Biochemist: The target is a DUF6878 domain-containing protein from Rhodobacterales, possibly just one domain of it: MDLSDINTRMEQMARERKEQLKAVRTTMLGVLREAGVTQIEASYDGYGDSGNVNDVIIKPKGSKLNAEQDKRLKDFLWDVPYSLHPGFEINEGGYGEVIWDVLEDKIDVSHVARFVDTDHYDHEDV

The starting design is a 66-residue minibinder: GFTREESQTIELAEHHIELGRKARPSEANAIMAVFEKLDRMFPSRNPEVKRIMRERSEELRRILFQ

Here is the predicted structure of the unmutated complex.
Amino acid sequence: MDLSDINTRMEQMARERKEQLKAVRTTMLGVLREAGVTQIEASYDGYGDSGNVNDVIIKPKGSKLNAEQDKRLKDFLWDVPYSLHPGFEINEGGYGEVIWDVLEDKIDVSHVARFVDTDHYDHEDV
Amino acid sequence: GFTREESQTIELAEHHIELGRKARPSEANAIMAVFEKLDRMFPSRNPEVKRIMRERSEELRRILFQ
Repeated sequence: MDLSDINTRMEQMARERKEQLKAVRTTMLGVLREAGVTQIEASYDGYGDSGNVNDVIIKPKGSKLNAEQDKRLKDFLWDVPYSLHPGFEINEGGYGEVIWDVLEDKIDVSHVARFVDTDHYDHEDV
Repeated sequence: GFTREESQTIELAEHHIELGRKARPSEANAIMAVFEKLDRMFPSRNPEVKRIMRERSEELRRILFQ
């Protein structure tokens, strides 16, 4: 396998990931609609090669998913911003919010990337 | 177990090692650049996959530049 073949395989893997994410979205949307969910709000934070989806708010209040559905939802809510910013949890990381309008099937992501900046000071004859 | 994507990522990392062993000096930078792209495009939350990719990166650099 030469370098050109490797690049071709990588492009195929990226297409497969995109299709898999789309398939998961379609399935999850059906689950959410059947459960009467109209909107999902979630925050996420990644730092130091770790991260999680937090503060998942399901609307209307009192809407219930079982434990398996909750896990699948959290995994999906992580995968959405991760697909936009792969590896965002590395080093200084990033955080943000995902809002899924279930009625219109619209997902909005607000992502914040952290970075380190440095200042340089020279002191002579102190 | 690894996911399908994780297994494919590791498999491609191994192919870079094989390619690196046969590489001409002029090919070294290109091979390393594609490996780094692989690592960026297909990150994994699995710590074992992260460890394998780090080890393969270090091995590839030794092969290509040392």

Where does it sit?

Structural biologist: Its first two helices lie against a target helix bearing L3, I6, R9, M10, M13 and R17. The binder's next loop and third helix reach toward the target's W78, Y82 and loop residues P86 to E89. Every structure and outcome here comes from prediction, not from measured affinities.

Biochemist: With that design as the reference, take E to F at position 11 and L to F at position 38. Binder E11 pairs with target R9, and binder L38 rests on target M10. Is this mutant likely to strengthen binding?

Structural biologist: No, it probably weakens it greatly. No reliable bound arrangement emerges. A lost salt bridge or crowding near target M10 could be responsible.

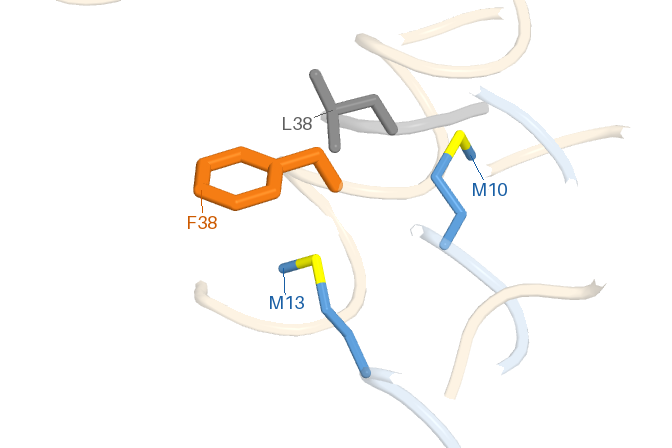
L to F at position 38, overlaid on the reference pose by target M10 and M13, with the old side chain gray, the new orange and the target blue. Throughout, dashed lines are the polar contacts of just the one model drawn; a bond that most other predictions lack is treated as absent in the text.

Biochemist: In helix 2, M41 makes a backbone hydrogen bond with target R17. How would binding shift with M to R at position 41?

Structural biologist: It would probably not shift. The bond persists, and the arginine adds a salt bridge to target E11 without evident benefit.

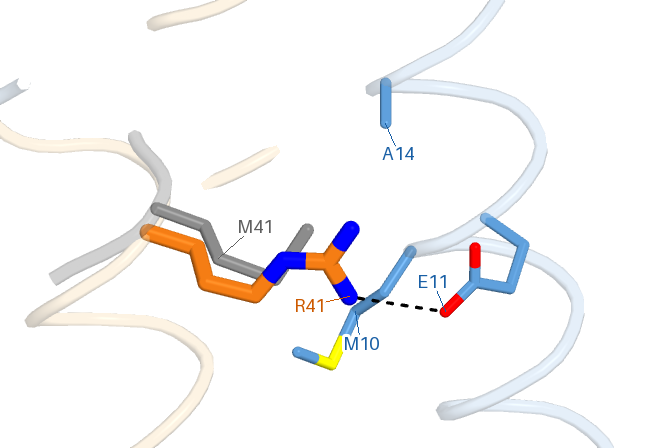
M to R at position 41, near target M10, E11 and A14.

Biochemist: Should M to E at position 41, replacing that same methionine, be considered a gain of binding?

Structural biologist: No, it is predicted to be neutral. The bond to target R17 survives either charge, presumably because it uses the binder's backbone.

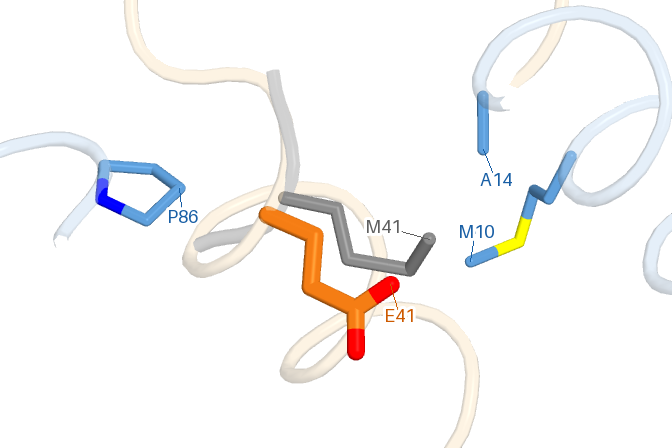
M to E at position 41, near target M10, A14 and P86.

Biochemist: Binder L12 touches target R9, while the loop's F42 nestles among target M10, M13, A14 and R17. Does L to N at position 12 with F to R at position 42 improve complementarity?

Structural biologist: No, predicted binding worsens sharply, with no dependable placement. Both swaps put polar groups where nonpolar ones packed, so either could be at fault.

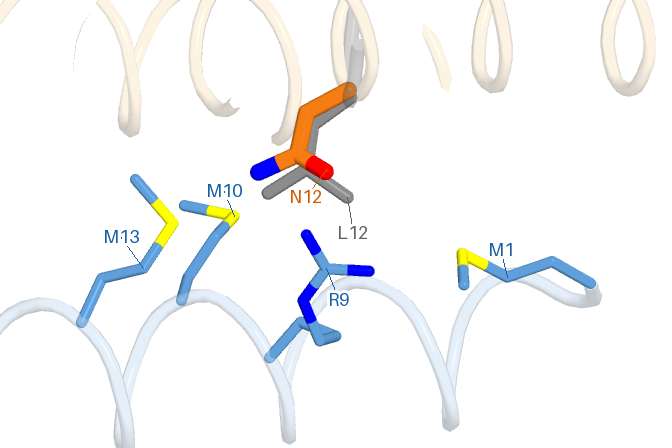
L to N at position 12, overlaid on the reference pose by target M1, R9, M10 and M13.

Biochemist: E59, in helix 3, has no stable contact with the target. What does E to R at position 59 do to affinity?

Structural biologist: It lowers predicted affinity drastically, leaving no convincing complex. The contacts don't explain why.

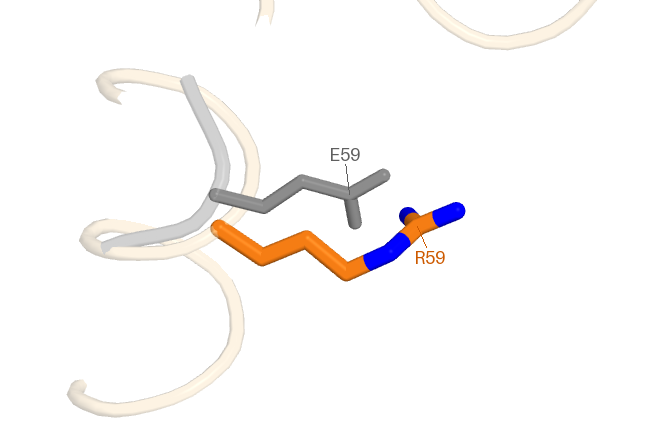
E to R at position 59, overlaid on the reference pose, with no target residue close enough to draw.

Biochemist: A30, in helix 2, only grazes target L3. Will A to R at position 30 let the binder engage more strongly?

Structural biologist: Yes, more strongly in the model. The arginine lies against target L3, plausibly using its long hydrocarbon stem. Binder L12 also reaches target M13, and binder R45 pairs with target D75. This becomes the reference.

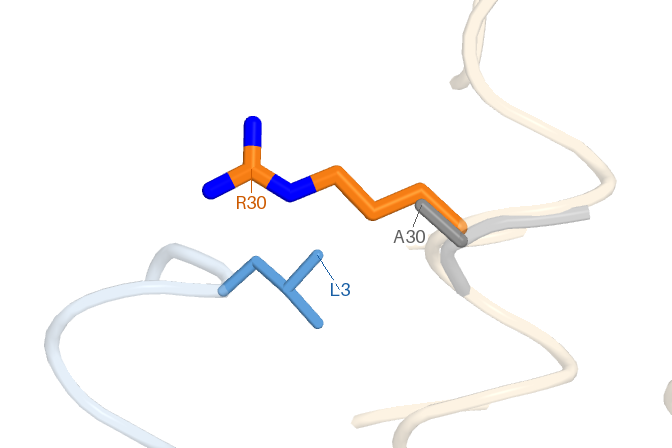
A to R at position 30, beside target L3.

Biochemist: Binder K37 leans on target M10. Is K to E at position 37 likely to strengthen binding?

Structural biologist: No, it is probably neutral. Glutamate leans there too, suggesting that the stem matters more than the charge.

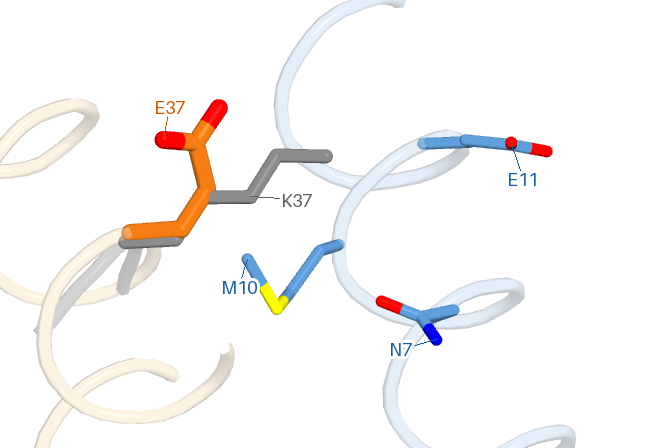
K to E at position 37, near target N7, M10 and E11.

Biochemist: Binder H16 touches target I6, and binder P43 sits against target Y82, P86 and G87. How would binding shift with H to I at position 16 and P to G at position 43?

Structural biologist: It would likely weaken. Isoleucine still touches target I6, but glycine trades proline's packing for a backbone hydrogen bond to target Y82. Binder R40 gains backbone bonds, while binder R45 loses its bond to target G51. A looser loop may be the cause, though the swaps aren't separated.

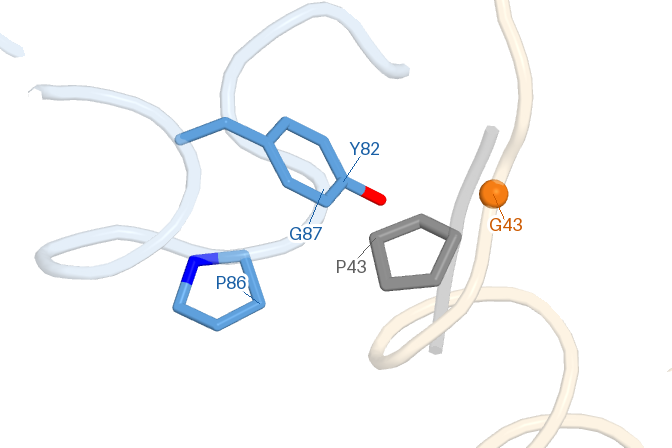
P to G at position 43, near target Y82, P86 and G87.

Biochemist: In the reference, I31 just brushes target L3. Does I to W at position 31 count as a gain of binding?

Structural biologist: No, predicted binding is about the same. Tryptophan packs against target L3, but helix 1 exchanges contacts, gaining a hydrogen bond to target E16 while losing salt bridges to target R9 and E16. These changes may cancel.

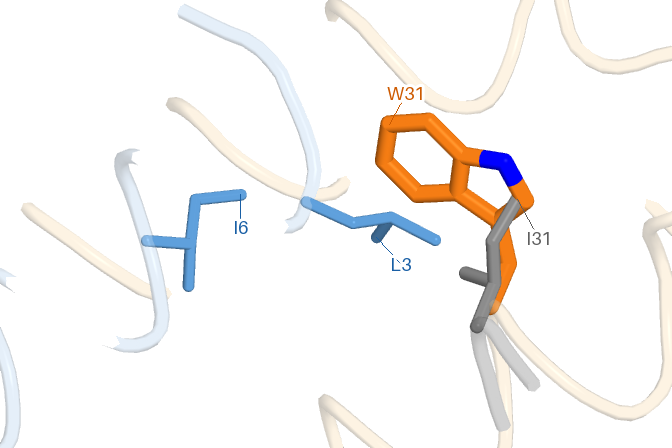
I to W at position 31, near target L3 and I6.

Biochemist: Binder E5 forms a salt bridge with target R17, which also bonds to M41's backbone. Does E to A at position 5 with M to R at position 41 improve the fit?

Structural biologist: Yes, predicted binding improves, making this the reference. The binder's A5 backbone and T9 hydrogen-bond to target R17, its Q8 bonds to target E16, and its R41 pairs with target E11. Alanine may let helix 1 settle closer. The arginine alone was neutral earlier, but the alanine never appears alone, so the gain may need both.

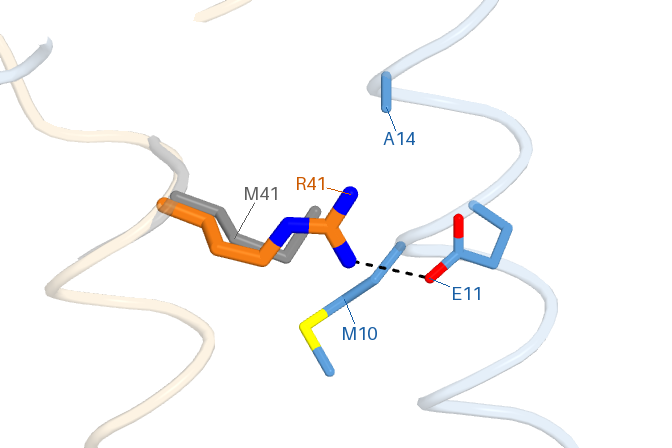
M to R at position 41, near target M10, E11 and A14.

Biochemist: Binder R4 pairs with target E16, and binder R30 lies on target L3. What do R to H at position 4 and R to A at position 30 do to affinity?

Structural biologist: Nothing meaningful; predicted affinity holds steady. Histidine makes no lasting contact and alanine hardly reaches target L3. Despite its earlier gain, R30 seems dispensable in this setting. The reference keeps both arginines.

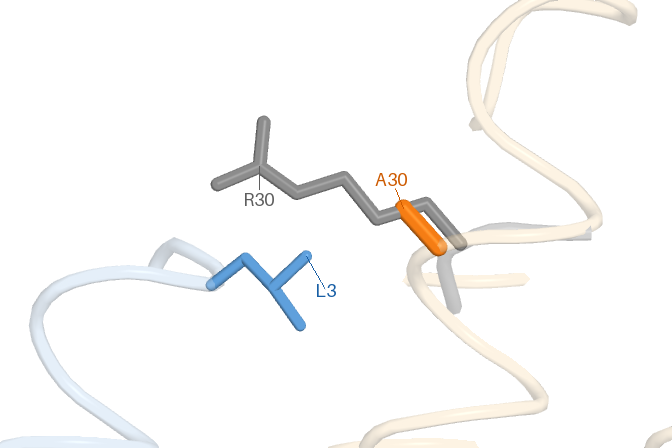
R to A at position 30, beside target L3.

Biochemist: Binder L19 covers target D2 and L3. In helix 3, K50 rests on target D49 and forms a salt bridge with target E89. Will L to F at position 19 with K to N at position 50 give stronger engagement?

Structural biologist: No, the prediction is far weaker, without a trustworthy pose. Added bulk or lost charge might explain it.

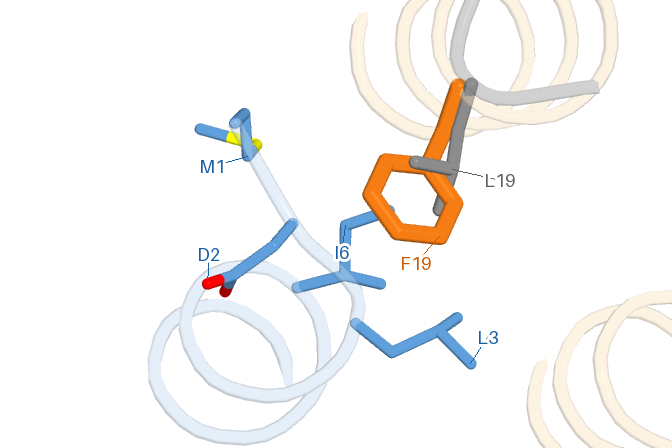
L to F at position 19, overlaid on the reference pose by target M1, D2, L3 and I6.

Biochemist: Is K to N at position 50 alone, replacing that lysine by target D49 and E89, likely to strengthen binding?

Structural biologist: No, it probably weakens it severely. Asparagine holds neither acid, and binder R45 loses target N52 and D75. The lysine may anchor this whole region. This swap suffices for a large loss, so the phenylalanine at 19 remains unjudged.

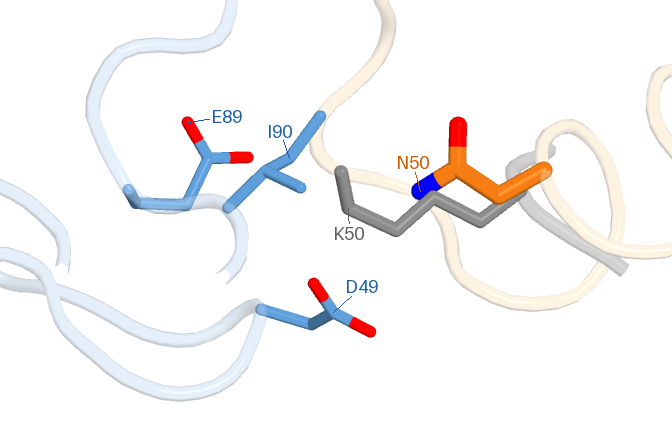
K to N at position 50, near target D49, E89 and I90.

Biochemist: How would binding shift with K to H at position 50, facing the same acids?

Structural biologist: It would likely weaken a great deal. Histidine scarcely reaches target D49 and E89, probably being too short and mostly uncharged.

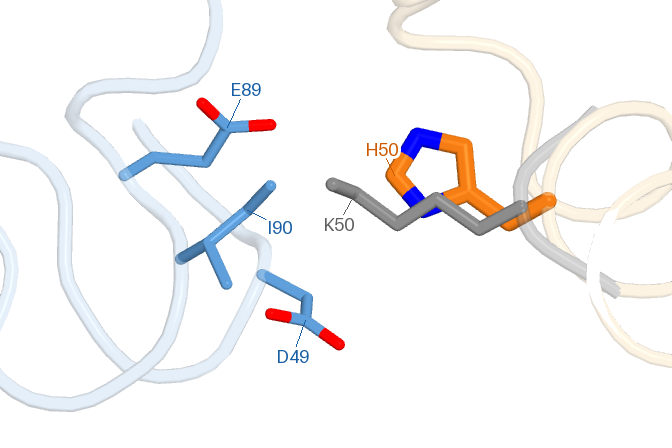
K to H at position 50, near target D49, E89 and I90.

Biochemist: Back to helix 2, where L38 packs against target M10. Is L to F at position 38, by itself, a gain of binding?

Structural biologist: No, it is a large predicted loss, with no credible docking. The space probably fits leucine but not a ring, which could also account for the first mutant.

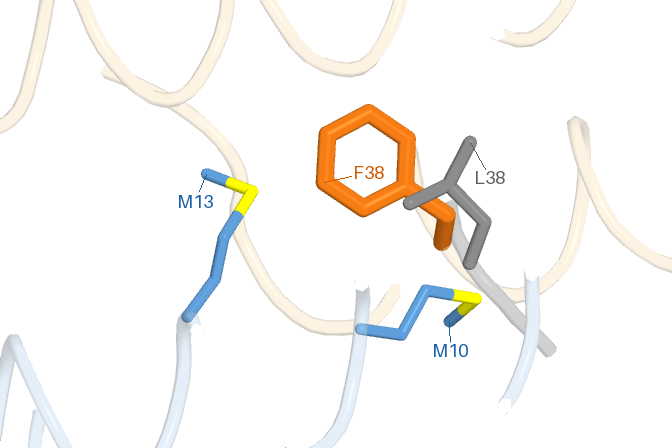
L to F at position 38, overlaid on the reference pose by target M10 and M13.

Biochemist: Does P to L at position 43 improve on proline's fit against target Y82, P86 and G87?

Structural biologist: No, modelled binding worsens greatly. Leucine touches target I90 instead, binder R45 loses target N52, and binder K50 alters its hold on target D49. As with glycine, the loop may miss proline's compact, rigid ring.

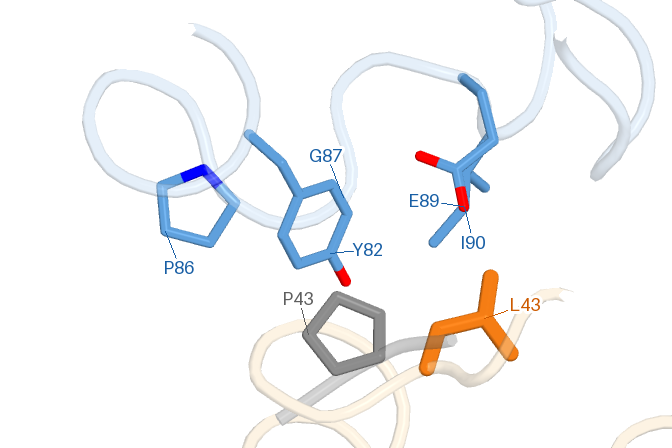
P to L at position 43, near target Y82, P86, G87, E89 and I90.

Biochemist: Binder R40 skims target P86, while binder K50 holds target D49 and E89. What do R to E at position 40 and K to L at position 50 do to affinity?

Structural biologist: They lower predicted affinity steeply. Glutamate still skims target P86, but leucine finds no steady partner. Binder R45 loses target N52 and D75, and binder K37 leaves target M10. That fits a need for lysine's charge, although the glutamate may contribute.

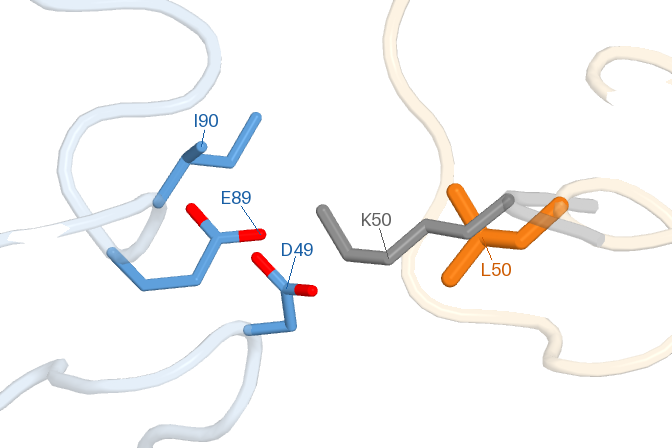
K to L at position 50, near target D49, E89 and I90.

Biochemist: Binder F42 spans target M10, M13, A14 and R17. Will F to L at position 42 let the binder engage more strongly?

Structural biologist: No, much less strongly by prediction, and no pose is reliable. Leucine is hydrophobic too, so the ring's size and flat shape probably matter.

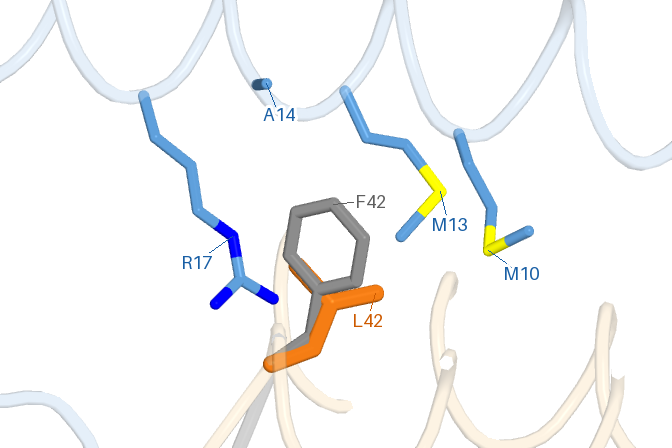
F to L at position 42, overlaid on the reference pose by target M10, M13, A14 and R17.

Biochemist: Binder L12 now touches target I6, R9 and M13, and binder F42 fills that same patch around target A14. Is L to I at position 12 with F to A at position 42 likely to strengthen binding?

Structural biologist: No, it probably weakens it dramatically, leaving no well-defined complex. Losing the ring could be enough, so isoleucine's effect is unknown.

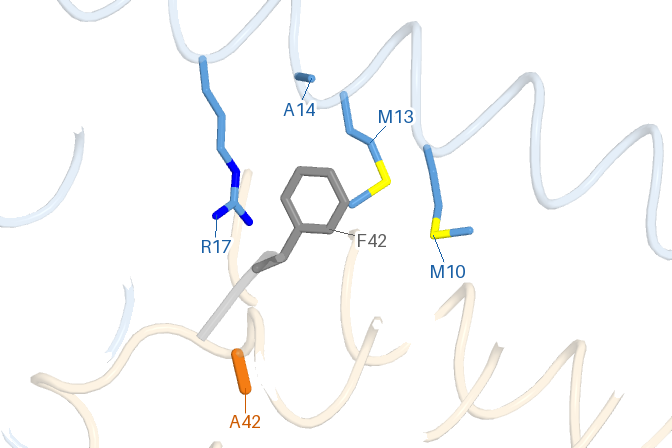
F to A at position 42, overlaid on the reference pose by target M10, M13, A14 and R17.

Biochemist: Which design comes out best overall?

Structural biologist: The one with E to A at position 5, A to R at position 30 and M to R at position 41. Its interface is confidently modelled, and its predicted binding is far better than the start's: GFTRAESQTIELAEHHIELGRKARPSEANRIMAVFEKLDRRFPSRNPEVKRIMRERSEELRRILFQ

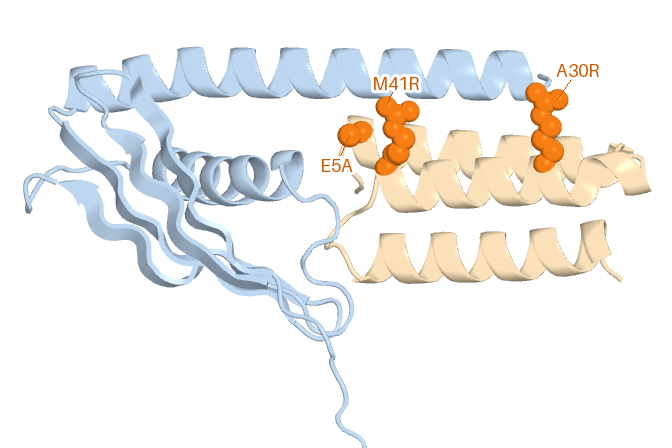
The final complex, with the target pale blue, the binder pale orange and the side chains that differ from the start as orange spheres.

Biochemist: So what does this target want from a binder?

Structural biologist: The predictions favor a closely fitted nonpolar core: phenylalanine at binder position 42 against target M10, M13, A14 and R17, and leucine at 38 on target M10. Beside it, they favor proline at 43 against target Y82, P86 and G87, and lysine's long, positive side chain at 50 for target D49 and E89. Binder R45's polar contacts accompany the best design, though that residue is never swapped.

Alanine at 5 with arginine at 41 helps in the models, as does arginine at 30 in the starting context. Positions 37 and 41 tolerate either charge, and 31 accepts bulk. The predictions argue against a ring at 38, a smaller side chain at 42, replacing P43 or K50, and arginine at 59, even though that position lies outside the interface.